Q: The target is a trehalose utilization protein from Planctomycetota.

Target sequence: MRLRLIAAALAALALAAPGPPEKARVLVLTGNEYPGHHWKETAPLLAKFLAEDARMTTEVQPDPSFLASPKLHEYDAVVLNYMNWESPDPGPEARASLKRFVEGGKGLVLVHFACGAFQGWPEFAEIAGRVYNPELPPHDPYGTFTVRIADASHPATKGLAPFETADELYTCLDGTHPIAVLATARSKLDGKDHPMAFASEYGKGRVFHCTLGHDVDALKTPGTQQLYRRGTAWAAGLAPSPD

Starting minibinder sequence: MSESREMRERLREIAEEFLKKGFSVEALAEKVRELREEGYSIMEVREFLNSVVFILVERGDLESAEQAYEFLREYMRRKIEEGEMKEYKLIFKR

Co-folded model of the target and the binder:
């Protein structure tokens, strides 16, 4: 009788693990003005369509140095709409803080050009899963292509159909960290399928990476918004949602 | 990726004009030098080269497209290795 009660208590304890959170605070981290990447237009739009999932509240932070703030830990996920290009990134404290945030179980979402952030920090390739390789051709020219669902079983893509968009089809990603490719598009430049959305893990953190969203028009594509909304909810640890 | 819509359109137009005279690696090298002398950045030259590759693929000239593709890769590799792009580092094995 005691052994059965102990075994039931251990099984009940394992089955009583905490469920997914009901709400998430999401920080859209952006800034660093650069020609062709208009964060003042794209970041508010990102924040707006992410918050169409009522479980997520969004806030735009236009100063990338906020990554070093102790207040960063008050968020459940960071949506990185930032690249430093030829400028320095926010430095060692911001890098260490971002690493701790994600490794410790918080979510990260990379948006479009964010694959090129933190070029001077080799570990970012593992955090992001894939990063910009400047030796590769950057993209097909801005134009229309089909995004296909490569893995329809993942919470970020379950129930999504292939969709058409006008955008930059990135061909410049590289890395060896394990990823789950979720959506793809075929480049006219090299005839190969390239990831448009993929998921990975870094420590305890979930990382959703999507290369779509060059400008406001690209971000208005309904399928692109669905990928980001579902991917961000997944990265933040929320239960799957039908939309 | 890095350029305004207007600049990308301009670089595409430059690539179309360049290709009206035919393609060779030697002509491409000369054109790249001209663009740099005219003040186009390394990243703007990269977009020009990408446009050249894409136009050649659209035309079905795959041999020239491959030559332009390899030119682009080698150009960028040299610029990064020579330190002309100080915030960029090669983080992948070549």
């Amino acid at each position: 009788m005691r052994l059965r009660l102990i075994a039931a208590a251990l099984a009940a304890l394992a089955l009583a693990a905490p469920g997914p959170p009901e709400k998430a605070r999401v920080l859209v981290l952006t800034g660093n003005e650069y020609p062709g990447h208009h964060w003042k237009e794209t970041a508010p739009l990102l924040a707006k369509f992410l918050a169409e999932d009522a479980r997520m509240t969004t806030e735009v932070q236009p100063d990338p140095s906020f990554l070093a703030s102790p207040k960063l830990h008050e968020y459940d996920a960071v949506v990185l709409n930032y690249m430093n290009w030829e400028s320095p990134d926010p430095g060692p404290e911001a890098r260490a803080s971002l690493k701790r945030f994600v490794e410790g179980g918080k979510g990260l979402v990379l948006v479009h050009f964010a694959c090129g952030a933190f070029q001077g920090w080799p570990e970012f390739a593992e955090i992001a899963g894939r990063v910009y390789n400047p030796e590769l051709p950057p993209h097909d020219p801005y134009g229309t292509f089909t995004v296909r669902i490569a893995d329809a079983s993942h919470p970020a893509t379950k129930g999504l159909a292939p969709f058409e968009t006008a955008d930059e089809l990135y061909t410049c990603l590289d890395g060896t960290h394990p990823i789950a490719v979720l959506a793809t598009a075929r480049s006219k430049l090299d005839g190969k399928d390239h990831p448009m959305a993929f998921a990975s893990e870094y420590g305890k953190g979930r990382v959703f990476h999507c290369t779509l969203g060059h400008d406001v028009d690209a971000l208005k594509t309904p399928g692109t918004q669905q990928l980001y909304r579902r991917g961000t909810a997944w990265a933040a640890g929320l239960a799957p949602s039908p939309d | 990726m890095s350029e305004s819509r207007e600049m990308r359109e301009r670089l595409r137009e430059i690539a179309e004009e360049f290709l009206k005279k035919g393609f060779s690696v030697e002509a491409l090298a000369e054109k790249v030098r001209e663009l740099r002398e005219e003040g186009y950045s390394i990243m703007e030259v990269r977009e020009f080269l990408n446009s050249v590759v894409f136009i050649l693929v659209e035309r079905g000239d795959l041999e020239s497209a491959e030559q332009a593709y390899e030119f682009l890769r080698e150009y960028m590799r040299r610029k990064i290795e020579e330190g002309e792009m100080k915030e960029y580092k090669l983080i992948f094995k070549r």

A: All structures and binding effects here are computational predictions, and none is measured by experiment.

Q: What does F92I do in the binder's C-terminal loop?

A: Its predicted effect is neutral. F92 rests against target V131, N133, D174 and G175, and isoleucine keeps all but G175. A smaller hydrophobic side chain seems adequate here. The starting sequence remains the working design.

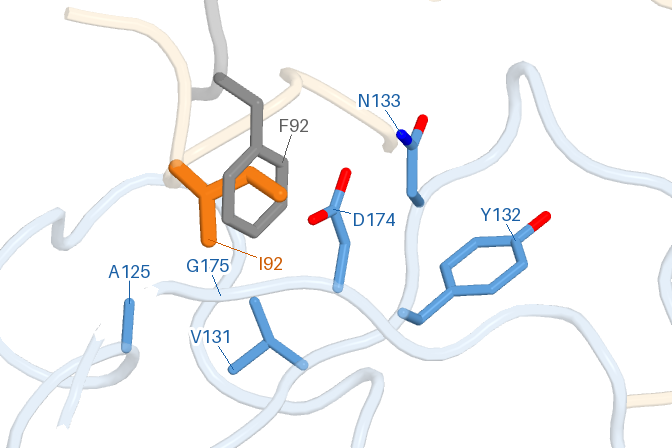
F92I is shown near target V131, N133, D174 and G175, with the old side chain gray, the new one orange and target residues blue. Throughout, dashed lines are the polar contacts of just the one model drawn; only those that persist from model to model count as bonds in the text.

Q: What about I80P, in helix 4?

A: The predicted effect is negative, so I80 stays. Isoleucine lies against target P134, whereas the variant has no reliably modelled placement. Proline lacks a backbone amide hydrogen and may distort the helix that presents this contact.

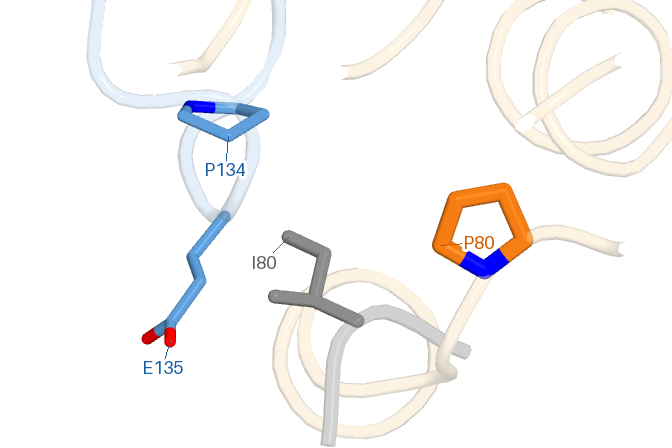
I80P is shown beside target P134 and E135.

Q: How does the loop substitution E87G fare?

A: It is predicted to be neutral and is not kept. Binder E87 meets target E86 and S87, while glycine only grazes target W85, Q119 and G120. Contacts also shift at the binder's N-terminus, where S2 leaves target Y34 and W85 for H139 and a hydrogen bond to E168. The gains and losses may offset each other.

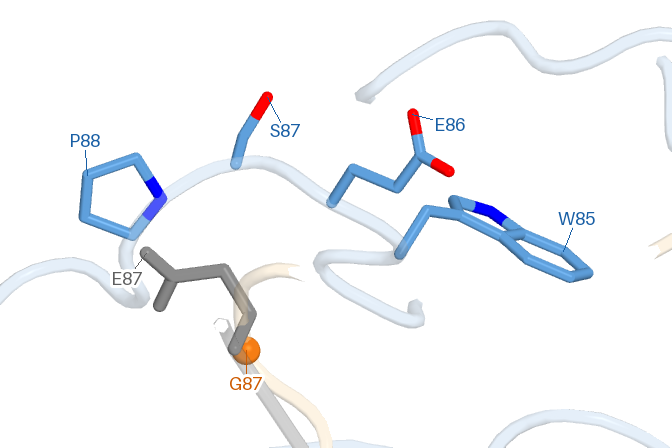
E87G is shown with target W85, E86, S87 and P88.

Q: And alanine there, E87A?

A: The predicted effect is again neutral, and E87 stays. Alanine contacts target P134 instead of E86 and S87. Neighbouring binder Y88 gives up P134 and reaches target F118, V131 and the backbone of A117, suggesting that this loop can settle in several comparable ways.

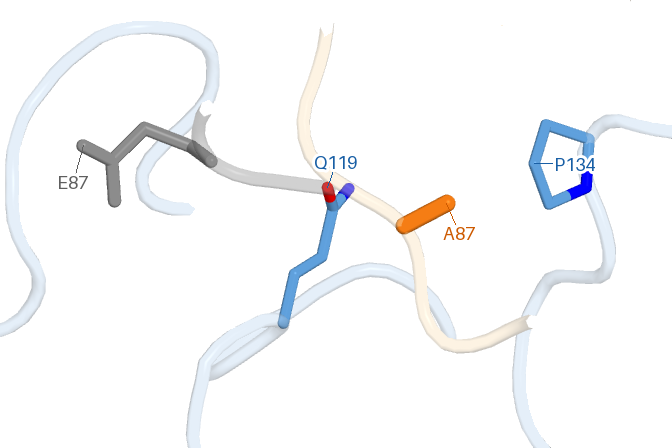
E87A is shown near target Q119 and P134.

Q: What happens with R94Y, at the binder's C-terminus?

A: This substitution has a negative predicted effect and is dropped. R94 forms a salt bridge with target E135, and the variant cannot be placed with confidence. Losing the positive charge opposite that carboxylate is a plausible cause.

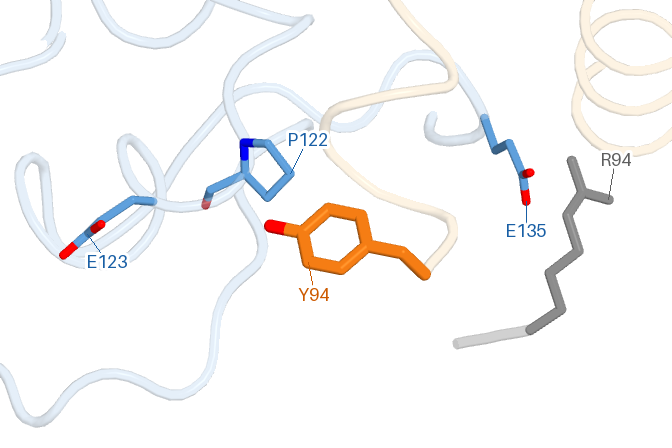
R94Y is shown with target P122, E123 and E135.

Q: Back at binder position 92, what does F92V do?

A: The prediction is essentially unchanged, and F92 stays. Valine holds no consistent contact with the target, giving up the ring's patch around V131 and D174. Together with F92I, this suggests that the patch contributes little.

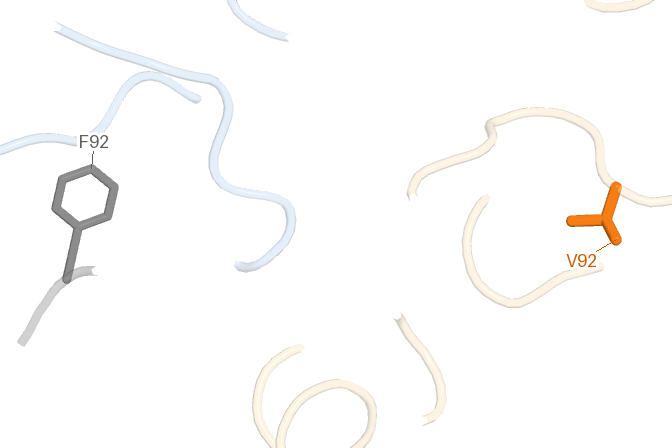
F92V is shown in close-up on the binder.

Q: What about V53L in helix 3 together with R73K in helix 4?

A: The predicted effect is positive, and both enter the working design. Leucine touches target L189, as valine does, and its longer side chain may fit that hydrophobic neighbour better. Binder R73 only skims target E135 and L136, and lysine skims just E135. Binder Y69 also loses contact with target L189. These contacts do not clearly explain the gain, and neither substitution can be credited alone.

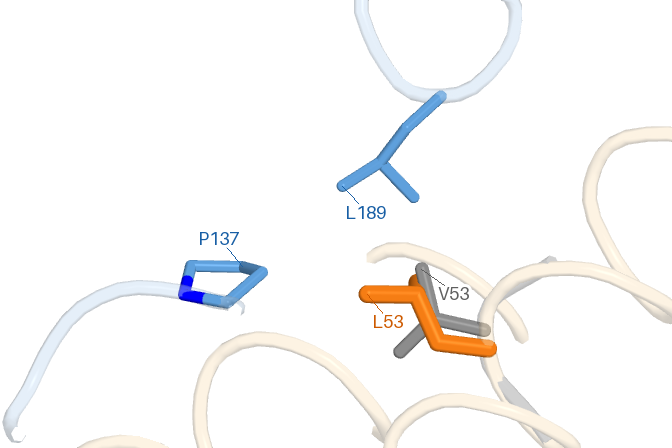
V53L is shown beside target P137 and L189.

Q: How does S2Y, near the N-terminus, fare with N50W in helix 3?

A: Together they have a negative predicted effect, and neither is kept. In the working design, S2 hydrogen-bonds to target E168 and, through its backbone, to H37. Binder N50 lies against target P138 and hydrogen-bonds to the backbone of H139. The variant has no dependable pose. Bulky rings may crowd these polar sites, though either substitution could be responsible.

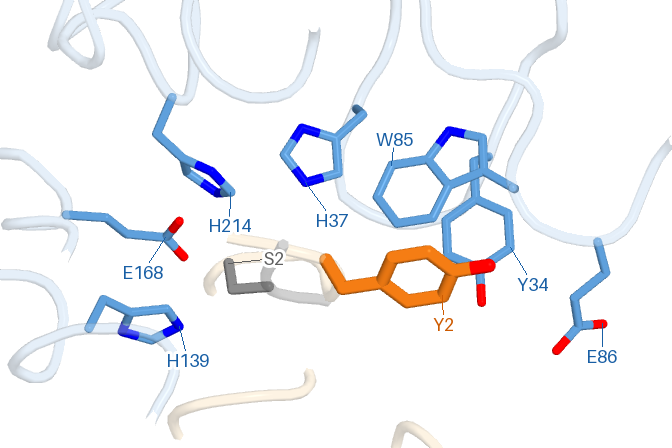
S2Y is shown among target Y34, H37, W85, H139 and E168.

Q: What does reversing a loop charge with E87K do?

A: It comes out neutral in the prediction, leaving the working design as it is. Binder E87 now rests on target E86, S87 and P88, while lysine only brushes W85 and E86. A positive charge might be expected to suit target E86, but no salt bridge appears.

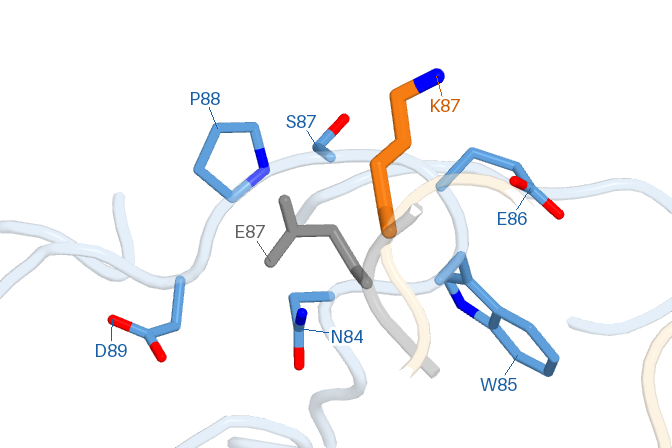
E87K is shown along the target loop from N84 to D89.

Q: And R46N, in helix 3?

A: The predicted effect is strongly positive, and N46 joins the working design. R46 lies against target Y132, P134 and P138, with hydrogen bonds to Y132 and the backbones of P134 and L136. Asparagine makes only glancing contact with Y132, P134 and P138. Meanwhile, binder R5, M43 and K73 gain packing against target Y142, Y132 and E135, respectively, and binder M1 loses several contacts. One reading is that the long, charged arginine is costly to accommodate despite its hydrogen bonds, and a shorter residue lets the surrounding surface settle.

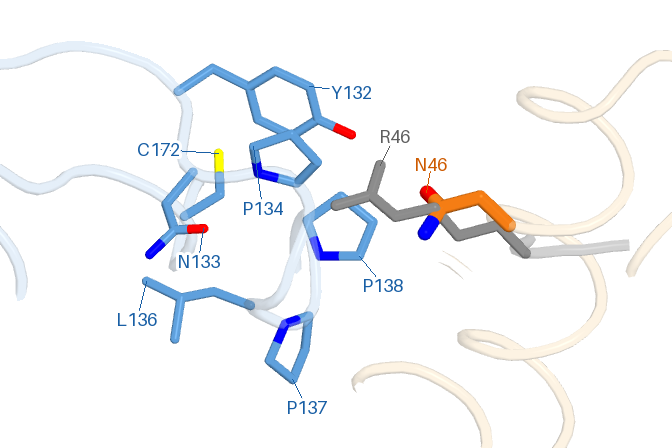
R46N is shown near target Y132, P134, L136 and P138.

Q: What does Y88K do in the C-terminal loop?

A: Its predicted effect is strongly negative, so Y88 stays. The tyrosine nestles against target W85, Q119 and Y132, and with lysine the complex is no longer modelled confidently. A flexible, charged side chain is probably a poor replacement for a flat ring among these aromatic residues.

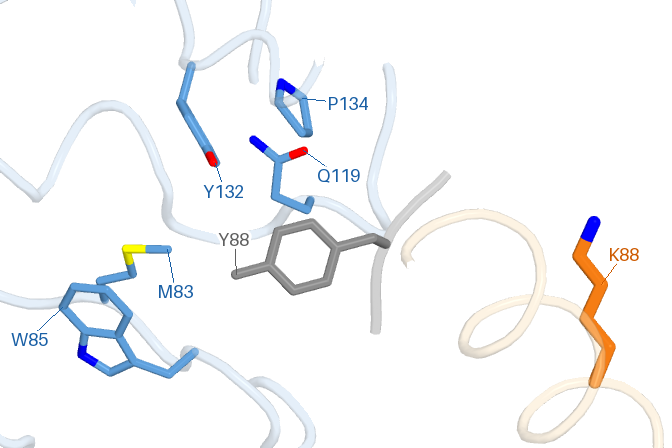
Y88K is shown with target W85, Q119, Y132 and P134.

Q: How about M43F, in helix 3?

A: A large negative effect is predicted, and M43 is retained. Methionine sits against target Y132, whereas phenylalanine meets target M83, W85 and E86. Binder K73 also loses its packing with target E135, and binder E87 with target E86 and S87. The rigid ring may not fit where flexible methionine does, disturbing other contacts.

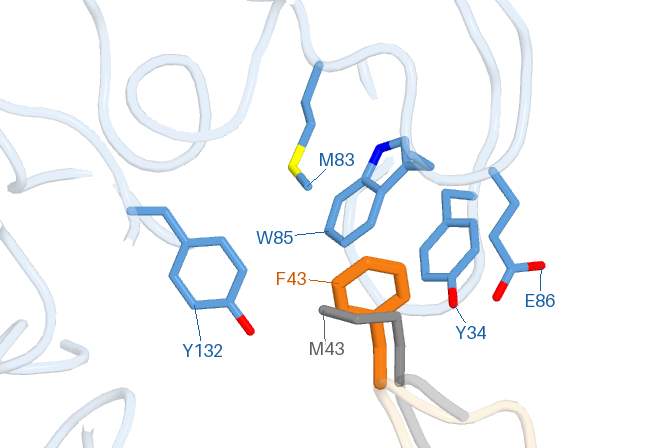
M43F is shown among target M83, W85, E86 and Y132.

Q: What happens with R5W, in helix 1?

A: The predicted effect is neutral, and R5 stays. Arginine contacts target Y142 and forms salt bridges with D215 and D217, while tryptophan hardly reaches D215. The contacts do not explain why this loss is tolerated.

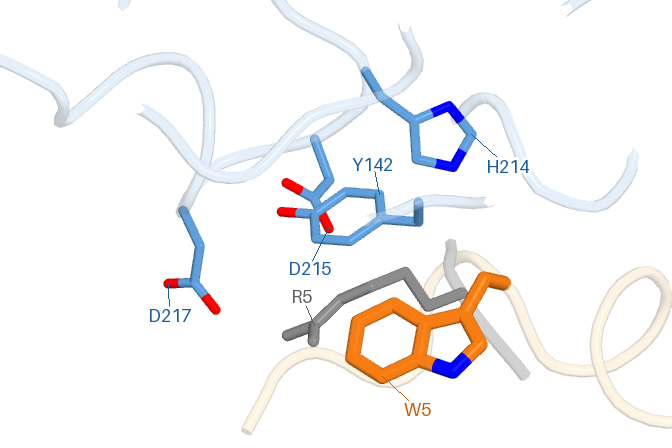
R5W is shown near target Y142, H214, D215 and D217.

Q: And R12Y, further along that helix?

A: This variant has a positive predicted effect and becomes the working design. R12 only grazes target P141, while tyrosine settles against it. Aromatic faces pair well with proline rings, which may account for the gain.

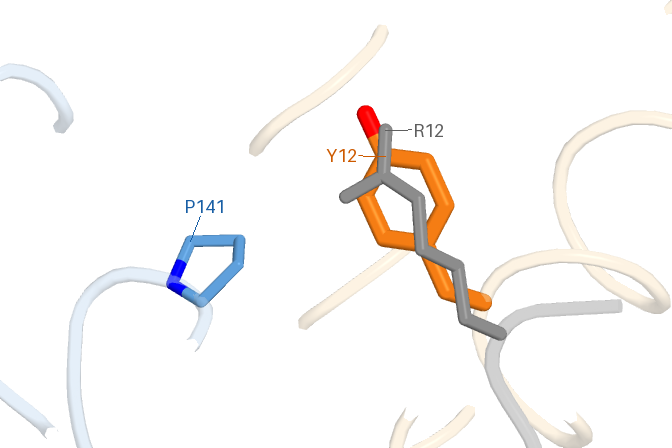
R12Y is shown beside target P141.

Q: What does E87G do in this working design?

A: As before, the predicted effect is neutral, and it is not kept. Glycine trades contact with target E86, S87 and P88 for a hydrogen bond between its backbone and that of target G120. Binder S41, I42 and M43 gain hydrogen bonds to target E86, but binder Y88 loses target Y132 and binder F92 loses target G175. The exchange appears roughly even.

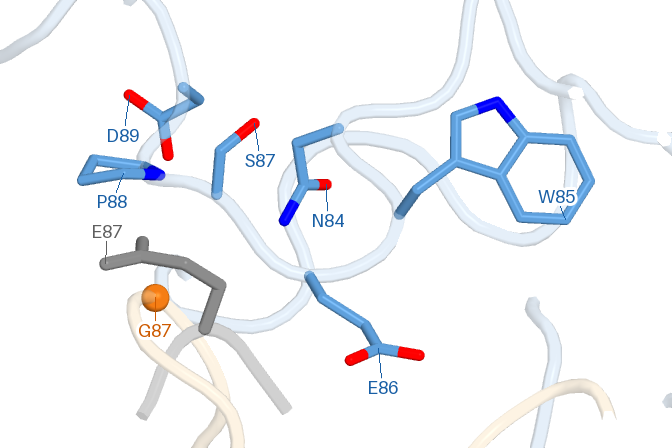
E87G is shown with target residues N84 through D89.

Q: How does Y88F compare?

A: No appreciable change is predicted, so Y88 stays. Phenylalanine keeps the contacts with target W85, Q119 and Y132 and adds P134. Elsewhere, binder R8 gains hydrogen bonds to target H37 and H139, while binder L90 leaves target E135. Set beside Y88K, this suggests that the ring matters and the hydroxyl is dispensable.

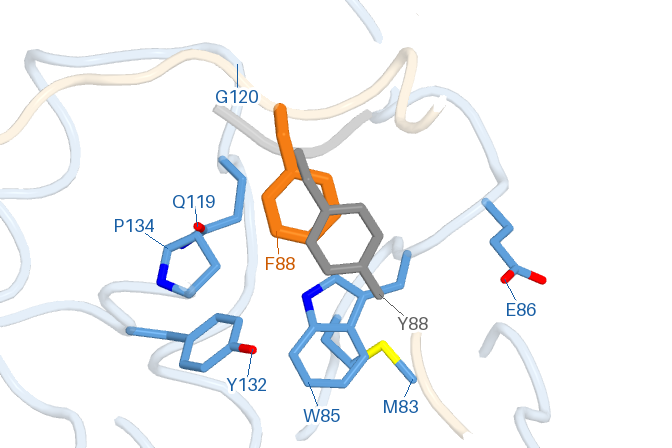
Y88F is shown among target W85, Q119, Y132 and P134.

Q: What about R77M in helix 4 combined with E87F in the loop?

A: The pair's predicted effect is strongly negative, and both are discarded. Methionine still touches target E135, as R77 does, but lacks the complementary charge. Phenylalanine keeps the contacts with target E86, S87 and P88 and adds a backbone hydrogen bond to G120. However, binder Y88 loses target W85, and binder L90 loses target E135. Since position 87 tolerates glycine, alanine and lysine, the lost charge at 77 is a reasonable suspect, but a bulky ring at 87 could also be the cause.

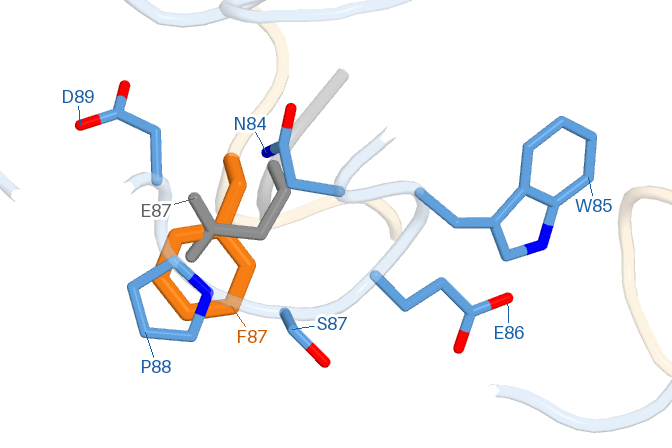
E87F is shown near target W85, E86, S87 and P88.

Q: Which design is best overall?

A: It is the working design carrying R12Y, R46N, V53L and R73K. Its interface is confidently modelled, and the predicted effect relative to the start is strongly positive.

Final sequence: MSESREMRERLYEIAEEFLKKGFSVEALAEKVRELREEGYSIMEVNEFLNSVLFILVERGDLESAEQAYEFLKEYMRRKIEEGEMKEYKLIFKR

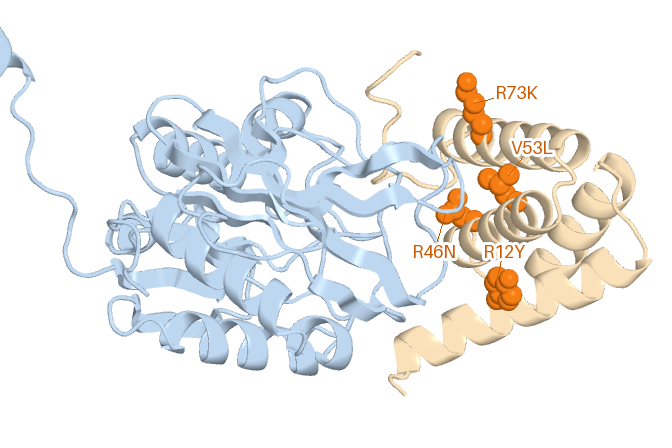
The final complex is shown with the target pale blue, the binder pale orange and the side chains that differ from the start as orange spheres.

Q: What does this target want from a binder?

A: The predictions favor a close fit along the target's loops, especially the proline-rich stretch from Y132 to Y142. On the binder, that means a compact asparagine rather than arginine at 46, a flexible methionine at 43 against target Y132, and a tyrosine at 12 against target P141. Binder position 88 is best served by an aromatic ring facing target W85, Q119 and Y132. Hydrophobic binder residues L53, F54 and V57 cover target L189, although leucine's benefit is seen only together with K73.

The predictions also favor keeping binder I80 against target P134 and, more tentatively, positive charge near target E135. The evidence for binder R77 comes from a paired substitution, and the salt bridge from binder R94 is absent from the final interface. Small polar residues at binder positions 2 and 50 are likewise supported only as a pair.

Binder positions 5 and 92 tolerate the substitutions tried, as does 87 when changed alone. The changes to avoid are proline at 80, lysine at 88, phenylalanine at 43, tyrosine at 94, and the combinations S2Y with N50W and R77M with E87F.